# Tuning a nanobody against a fungal thioredoxin

The target is a thioredoxin from Polyporaceae, and the binder is a 117-residue nanobody. All structures and binding effects described here come from computation, not from experiment.

Target sequence: MVVKAISGIEEYHSIINSDKVVLVEFWAQWCGPCRVMSPVFENMSNGTNGIQFFKVNIDDEDAISGEIGVRSIPMFVAFQHGRKIDQFIGASPPGLETLIHKVKASA

Starting nanobody: QVQLQESGGGLVQAGGSLRLSCKASGISFDDTLRTWYRQAPGKERELVALILGEDLPDTVDSVKGRFTISRDNVQNTVYLEMNNLKPEDTAVYYCNAFDLDSLASYWGQGTQVTVSS

A model of the two together, with the target as the first chain:
């Protein structure tokens, strides 16, 4: 499964309003820890059914970043029906794995 | 055809050491993420260690200071050096390779590690 980049606030709202669990990585090119965590996120998307995986480059998407309140990256947020249901902030592959396992039960 | 083969597992006493190997064929280390996972009986598979490219090794907190991931580019092999082993380290250990270019993920068949008290 390929992690798709979200472009624009209207697409973002459409995606997070899904009946399925949507998991979004917030990242930036200048983010050193994202260099490791983005590939980890991509690899985990291949091994996970029932969750949709997306990414947002915070430098390209000011409106999205402002709406969700990104303070630190990488940041991983799970949505369903337009609501944030859980999140994990930081460069910890086990932390991301825990988030994914928790939200799979909602998928 | 990409293949990953784990080896080096076995039975060891608590406090002992093992070195796991994951030999790859059909892929190179360039632009690949290499990861060790483990799965204990009755538990979910969990991440243990990873290495991206030449110089970005990392391990999870529960094994930090005890386990070390490394690579040998000539042998196309990733290693997991496990020291001061504990009974809770008992699991099947799997290696994974993720190709950043093709976005393909490959798994080995696993090697059993059993740590007796």
């Amino acid at each position: 499964m390929v992690v798709k980049a979200i472009s624009g606030i209207e697409e973002y709202h459409s995606i997070i309003n899904s009946d399925k669990v949507v998991l979004v990585e917030f990242w930036a090119q200048w983010c050193g820890p994202c260099r490791v965590m983005s590939p980890v996120f991509e690899n985990m998307s291949n091994g996970t059914n029932g969750i949709q995986f997306f990414k947002v480059n915070i430098d390209d998407e000011d409106a999205i970043s402002g709406e969700i309140g990104v303070r630190s990256i990488p940041m991983f947020v799970a949505f369903q029906h337009g609501r944030k249901i859980d999140q994990f902030i930081g460069a910890s592959p086990p932390g991301l794995e825990t988030l994914i396992h928790k939200v799979k039960a909602s998928a | 055809q990409v293949q990953l083969q784990e080896s080096g597992g076995g039975l060891v006493q608590a406090g002992g050491s093992l070195r796991l190997s994951c030999k790859a064929s059909g892929i190179s280390f360039d632009d690949t993420l290499r990861t060790w996972y483990r799965q204990a009986p009755g538990k979910e598979r969990e991440l243990v260690a990873l290495i991206l490219g030449e110089d970005l090794p990392d391990t999870v907190d529960s094994v930090k200071g005890r386990f070390t991931i490394s690579r040998d580019n000539v042998q196309n092999t990733v290693y997991l050096e496990m020291n001061n082993l504990k009974p809770e380290d008992t699991a099947v250990y799997y290696c994974n390779a993720f190709d950043l270019d093709s976005l393909a993920s490959y798994w080995g068949q696993g090697t059993q590690v059993t740590v007796s008290s």

Numbering is sequential along each chain, without an antibody scheme. The nanobody sits on a largely helical surface. Its CDR1 meets target P39 and V40, CDR2 covers V36 and P93, and CDR3 lies along P39, E42, N43 and N46, reaching V2. Its framework touches target P93, P94 and E97.

Each step mutates the nanobody's parent sequence, meaning the best design so far, and is judged against it.

## Step 1: S105L

S105, in CDR3, hydrogen-bonds to target N43. With leucine, the modelled interaction gets much weaker, and no reliable pose emerges. Leucine probably fails because it adds bulk and removes the bonding hydroxyl.

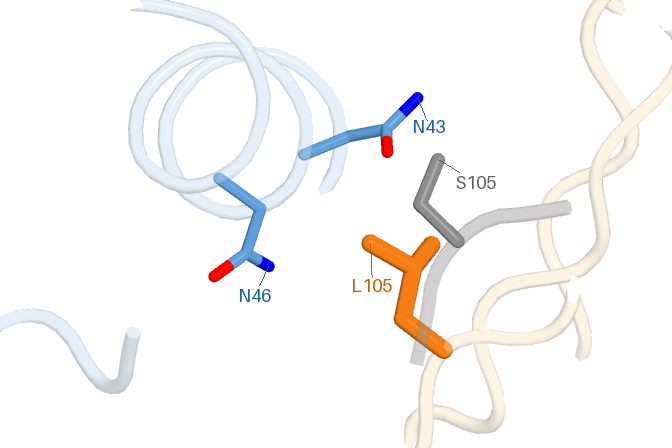
S105L near target N43 and N46, with the old side chain gray, the new one orange and target residues blue. In every panel, a dashed line is a polar contact in that particular model; some don't hold up in repeat predictions, and the text doesn't count them.

## Step 2: F98N

F98, also in CDR3, rests against target E42 and N43. Asparagine is predicted to destabilize the complex severely, leaving its geometry uncertain. Even among polar neighbours, a small amide seems a poor substitute for a broad ring.

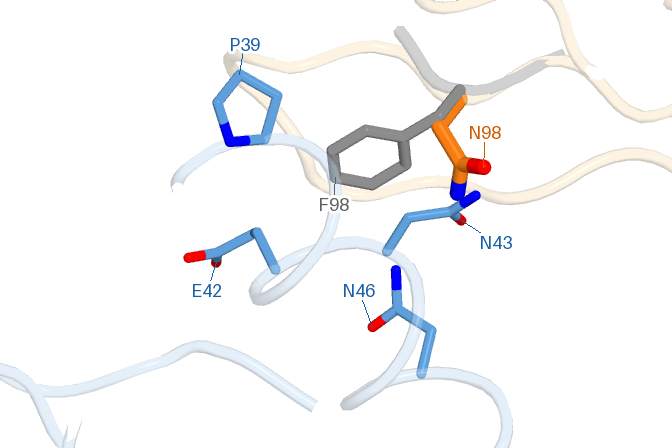
F98N overlaid on the parent's pose, near target P39, E42 and N43.

## Step 3: F98M

Methionine offers a flexible, nonpolar replacement for the ring lying on target E42 and N43. Predicted affinity decreases sharply, with no dependable binding mode. Hydrophobicity alone is apparently not enough.

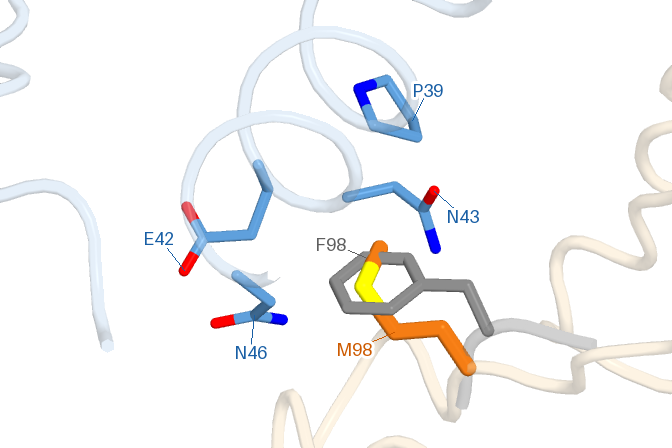
F98M near target P39, E42 and N43.

## Step 4: L50D

L50, in CDR2, lies against target P93. The aspartate variant is predicted to bind far more weakly and cannot be placed with confidence. Burying a charge against proline's nonpolar ring would likely cost hydration without compensation.

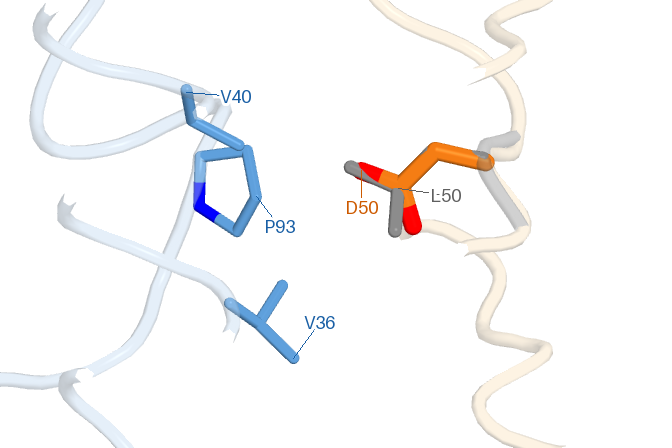
L50D overlaid on the parent's pose, near target V36, V40 and P93.

## Step 5: L52D

Nearby in CDR2, L52 contacts target V36. Aspartate is predicted to destabilize the complex greatly, and the pose becomes unreliable. Valine offers a carboxylate no polar partner, which may explain the loss.

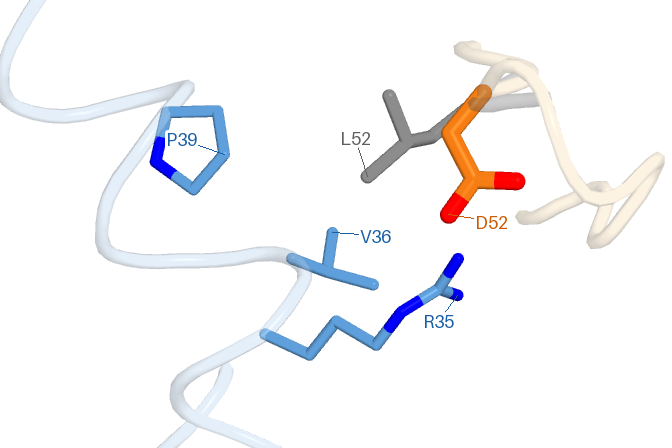
L52D overlaid on the parent's pose, near target R35, V36 and P39.

## Step 6: F98K

Lysine puts a positive charge where F98 touches target E42 and N43. The modelled interaction gets much weaker, without a convincing arrangement of the chains. Any attraction to E42 seems unable to replace the ring's packing.

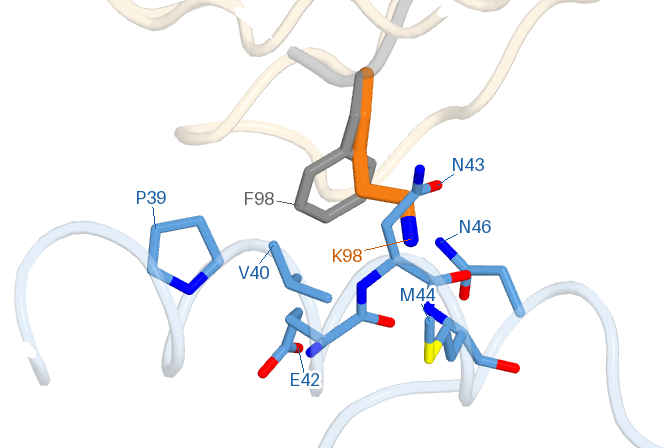
F98K overlaid on the parent's pose, near target P39, E42 and N43.

## Step 7: L52G

Glycine removes the side chain that covers target V36. Predicted affinity decreases steeply, and no trustworthy pose results. Since this mutation adds no charge, the leucine's packing itself probably matters, though glycine may also loosen the loop.

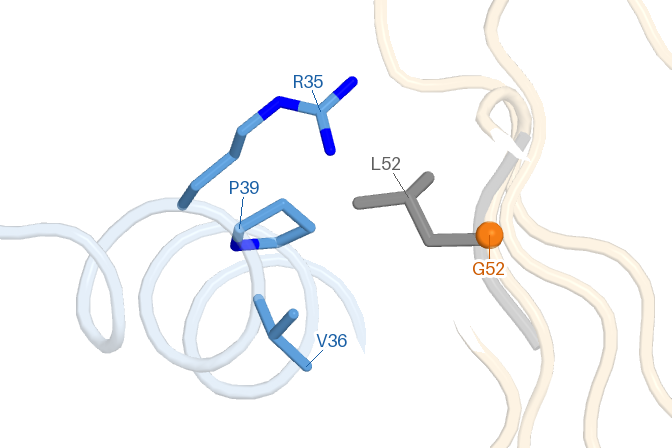
L52G overlaid on the parent's pose, near target R35, V36 and P39.

## Step 8: D58I

D58, in CDR2, has no consistent contact with the target. Isoleucine is predicted to stabilize the complex. It settles against target P93, which the nanobody's L50 also touches, plausibly extending a hydrophobic patch while removing a nearby charge. D58I joins the parent sequence.

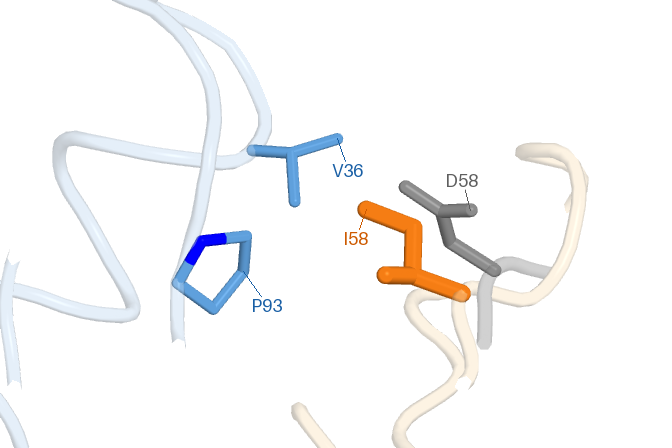
D58I near target V36 and P93.

## Step 9: L103H

L103, in CDR3, touches target V2 and E42, and its backbone hydrogen-bonds to N46. With histidine, predicted affinity increases. H103 keeps the packing and hydrogen-bonds to target E42, although the bond to N46 drops out. A polar ring seems well suited to lying between a valine and a glutamate. L103H is carried forward.

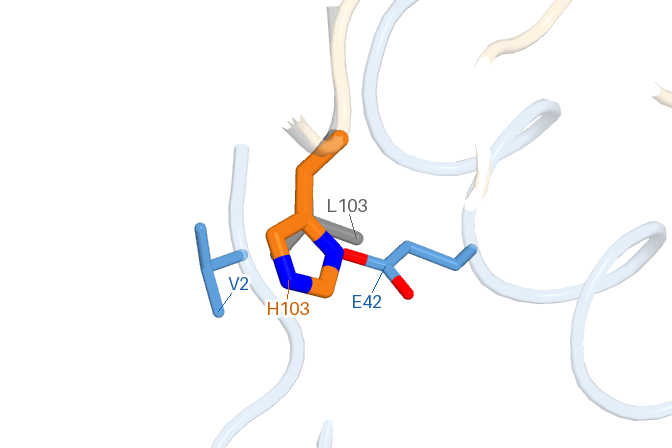
L103H near target V2 and E42.

## Step 10: L33I

L33, in CDR1, nestles against target P39 and V40. The isoleucine variant is predicted to bind much more weakly, and its placement is uncertain. Isoleucine matches leucine's size but branches nearer the backbone, so shape is the likely problem.

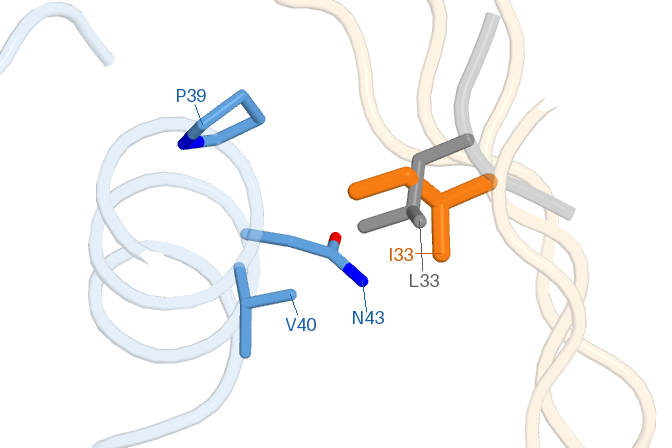
L33I near target P39, V40 and N43.

## Step 11: L50I

The same swap now alters the leucine facing target P93. The modelled interaction gets weaker. I50 still touches P93, so the contacts do not explain the decline; a subtler mismatch in shape is possible.

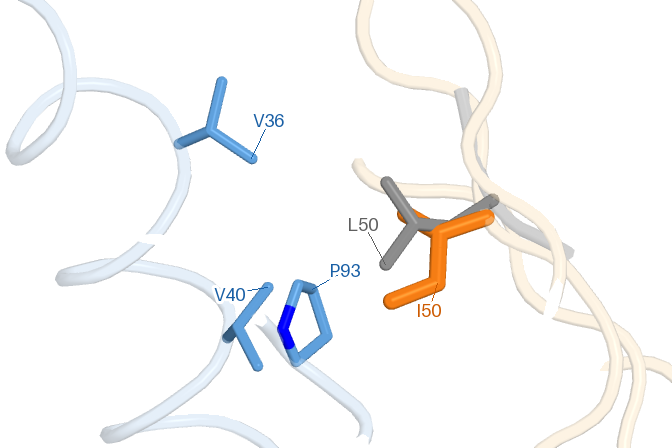
L50I near target V36, V40 and P93.

## Step 12: F98Y

In the current parent, F98 contacts target P39, E42 and N43. Adding a hydroxyl is predicted to destabilize the complex. Y98 retains E42 and N43 and hydrogen-bonds to E42, but leaves P39. The nanobody's H103 stops packing against target E42, while its E44 and L47 gain contacts with target H101 and P93, respectively. The new bond apparently does not repay the disturbed packing.

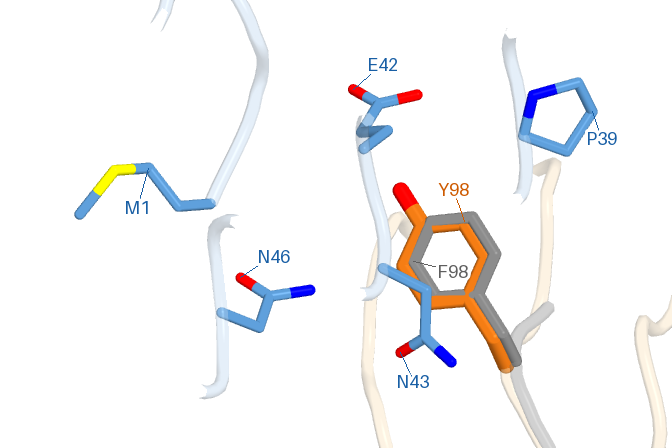
F98Y near target P39, E42 and N43.

## Step 13: L52W

Tryptophan enlarges the side chain resting on target V36. Predicted affinity decreases markedly. W52 only grazes V36, and the nanobody's L33 and D55 lose target P39 and V36, respectively, though its L47 gains P94. The ring is probably too large to seat as leucine does.

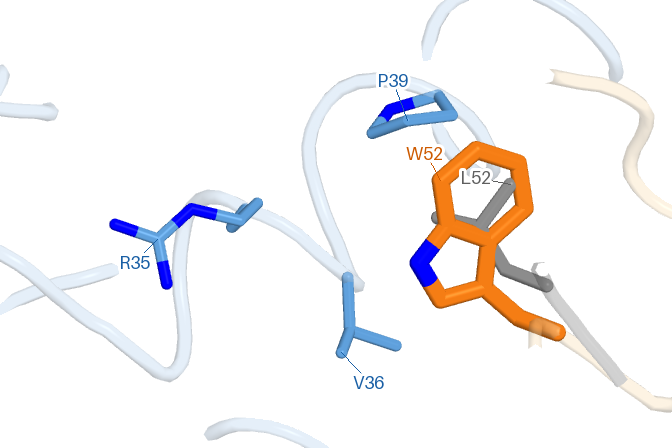
L52W near target R35, V36 and P39.

## Step 14: F98I

Isoleucine replaces the ring spanning target P39, E42 and N43. This variant is predicted to bind far more weakly. The pose shifts, and I98 keeps only N43. The nanobody's L33 leaves target P39 and V40, and its D55 leaves V36. New contacts, including a salt bridge from nanobody E44 to target K104, do not compensate. F98's flat ring may help hold the whole binder in register.

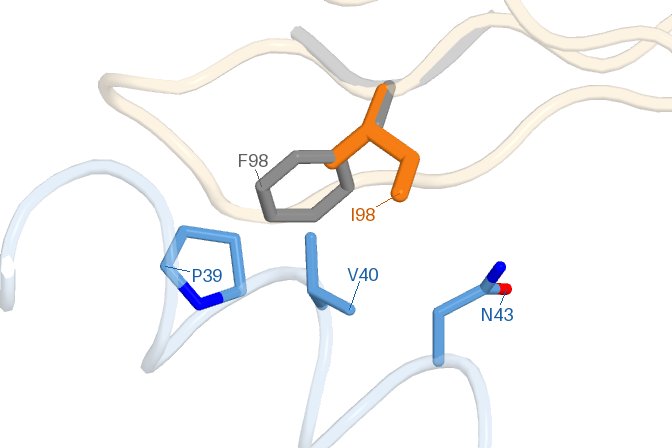
F98I near target P39, V40 and N43, with the old binder overlaid on the new pose.

## Step 15: H103F

H103 touches target V2 and E42 and hydrogen-bonds to E42. With phenylalanine, the modelled interaction gets much weaker. F103 keeps the packing and restores the backbone bond to target N46, but cannot bond to E42; nanobody D55 also loses target V36. Histidine's advantage probably lies in its ring nitrogens rather than aromaticity alone.

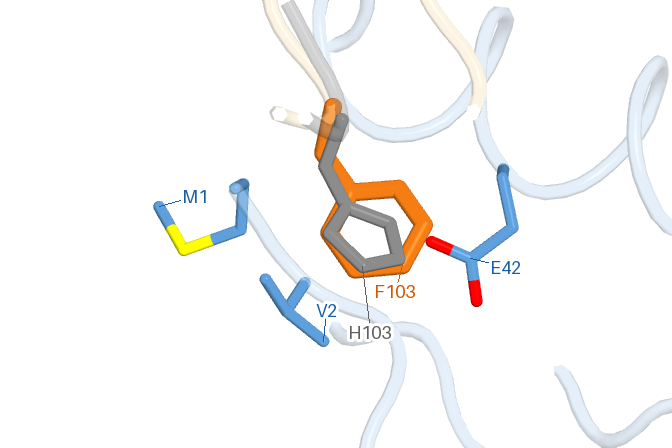
H103F near target M1, V2 and E42.

## Step 16: L50F

Phenylalanine brings a larger hydrophobic group to L50's contact with target P93. It is predicted to destabilize the complex strongly, and no credible pose is found. Taken with aspartate and isoleucine, this suggests a space closely matched to leucine.

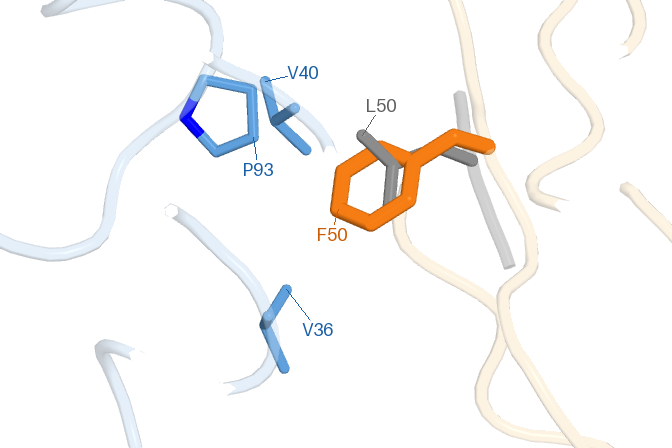
L50F near target V36, V40 and P93.

## Step 17: S105T

Threonine adds a methyl group to the serine that hydrogen-bonds to target N43. The variant is predicted to bind more tightly. T105 keeps that bond and both hydrogen-bonds to and packs against target N46. Nanobody H103 gains a backbone bond to N46, while D55 loses target V36. Unlike leucine, threonine preserves the hydroxyl, and its modest extra bulk likely improves the fit. S105T is kept.

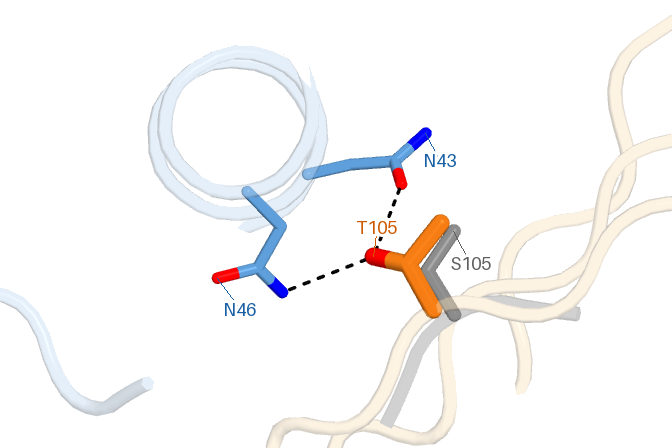
S105T near target N43 and N46.

## The resulting design

The best design combines D58I, L103H and S105T. It is predicted to bind far more tightly than the starting nanobody, with a confidently modelled interface.

Final nanobody: QVQLQESGGGLVQAGGSLRLSCKASGISFDDTLRTWYRQAPGKERELVALILGEDLPITVDSVKGRFTISRDNVQNTVYLEMNNLKPEDTAVYYCNAFDLDSHATYWGQGTQVTVSS

In this model, nanobody D55 also forms a salt bridge with target R35, and H103 makes a backbone-to-backbone hydrogen bond with target M1.

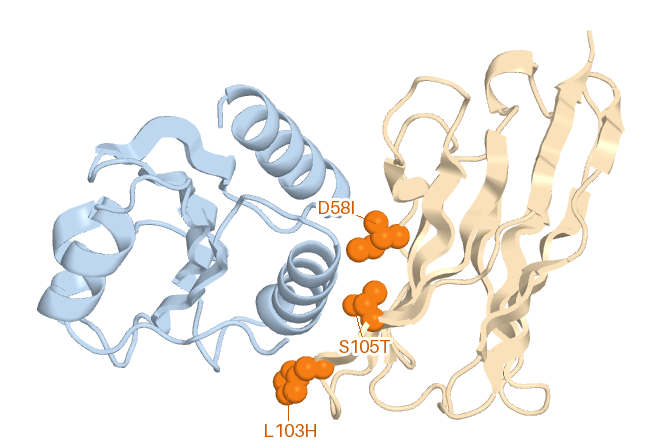
The final complex, with the target pale blue, the nanobody pale orange and the mutated side chains as orange spheres.

## What this target wants

On the nonpolar surface formed by target V36, P39, V40 and P93, the predictions favor closely fitting aliphatic side chains: leucine at nanobody positions 33, 50 and 52, and isoleucine at 58. Across target P39, E42 and N43, they favor phenylalanine at nanobody position 98 over every replacement tried.

Along the polar stretch of target E42, N43 and N46, they favor side chains that both pack and hydrogen-bond, with histidine at nanobody position 103 and threonine at 105. Nanobody L47, V60, N96 and L100 also make contacts, but remain untested.

The predictions argue against acidic or bulky aromatic residues at nanobody positions 50 and 52, glycine at 52, and isoleucine at 33 or 50. They also disfavor purely nonpolar side chains at 103 and 105, and gaining a hydrogen bond at 98 at the expense of packing.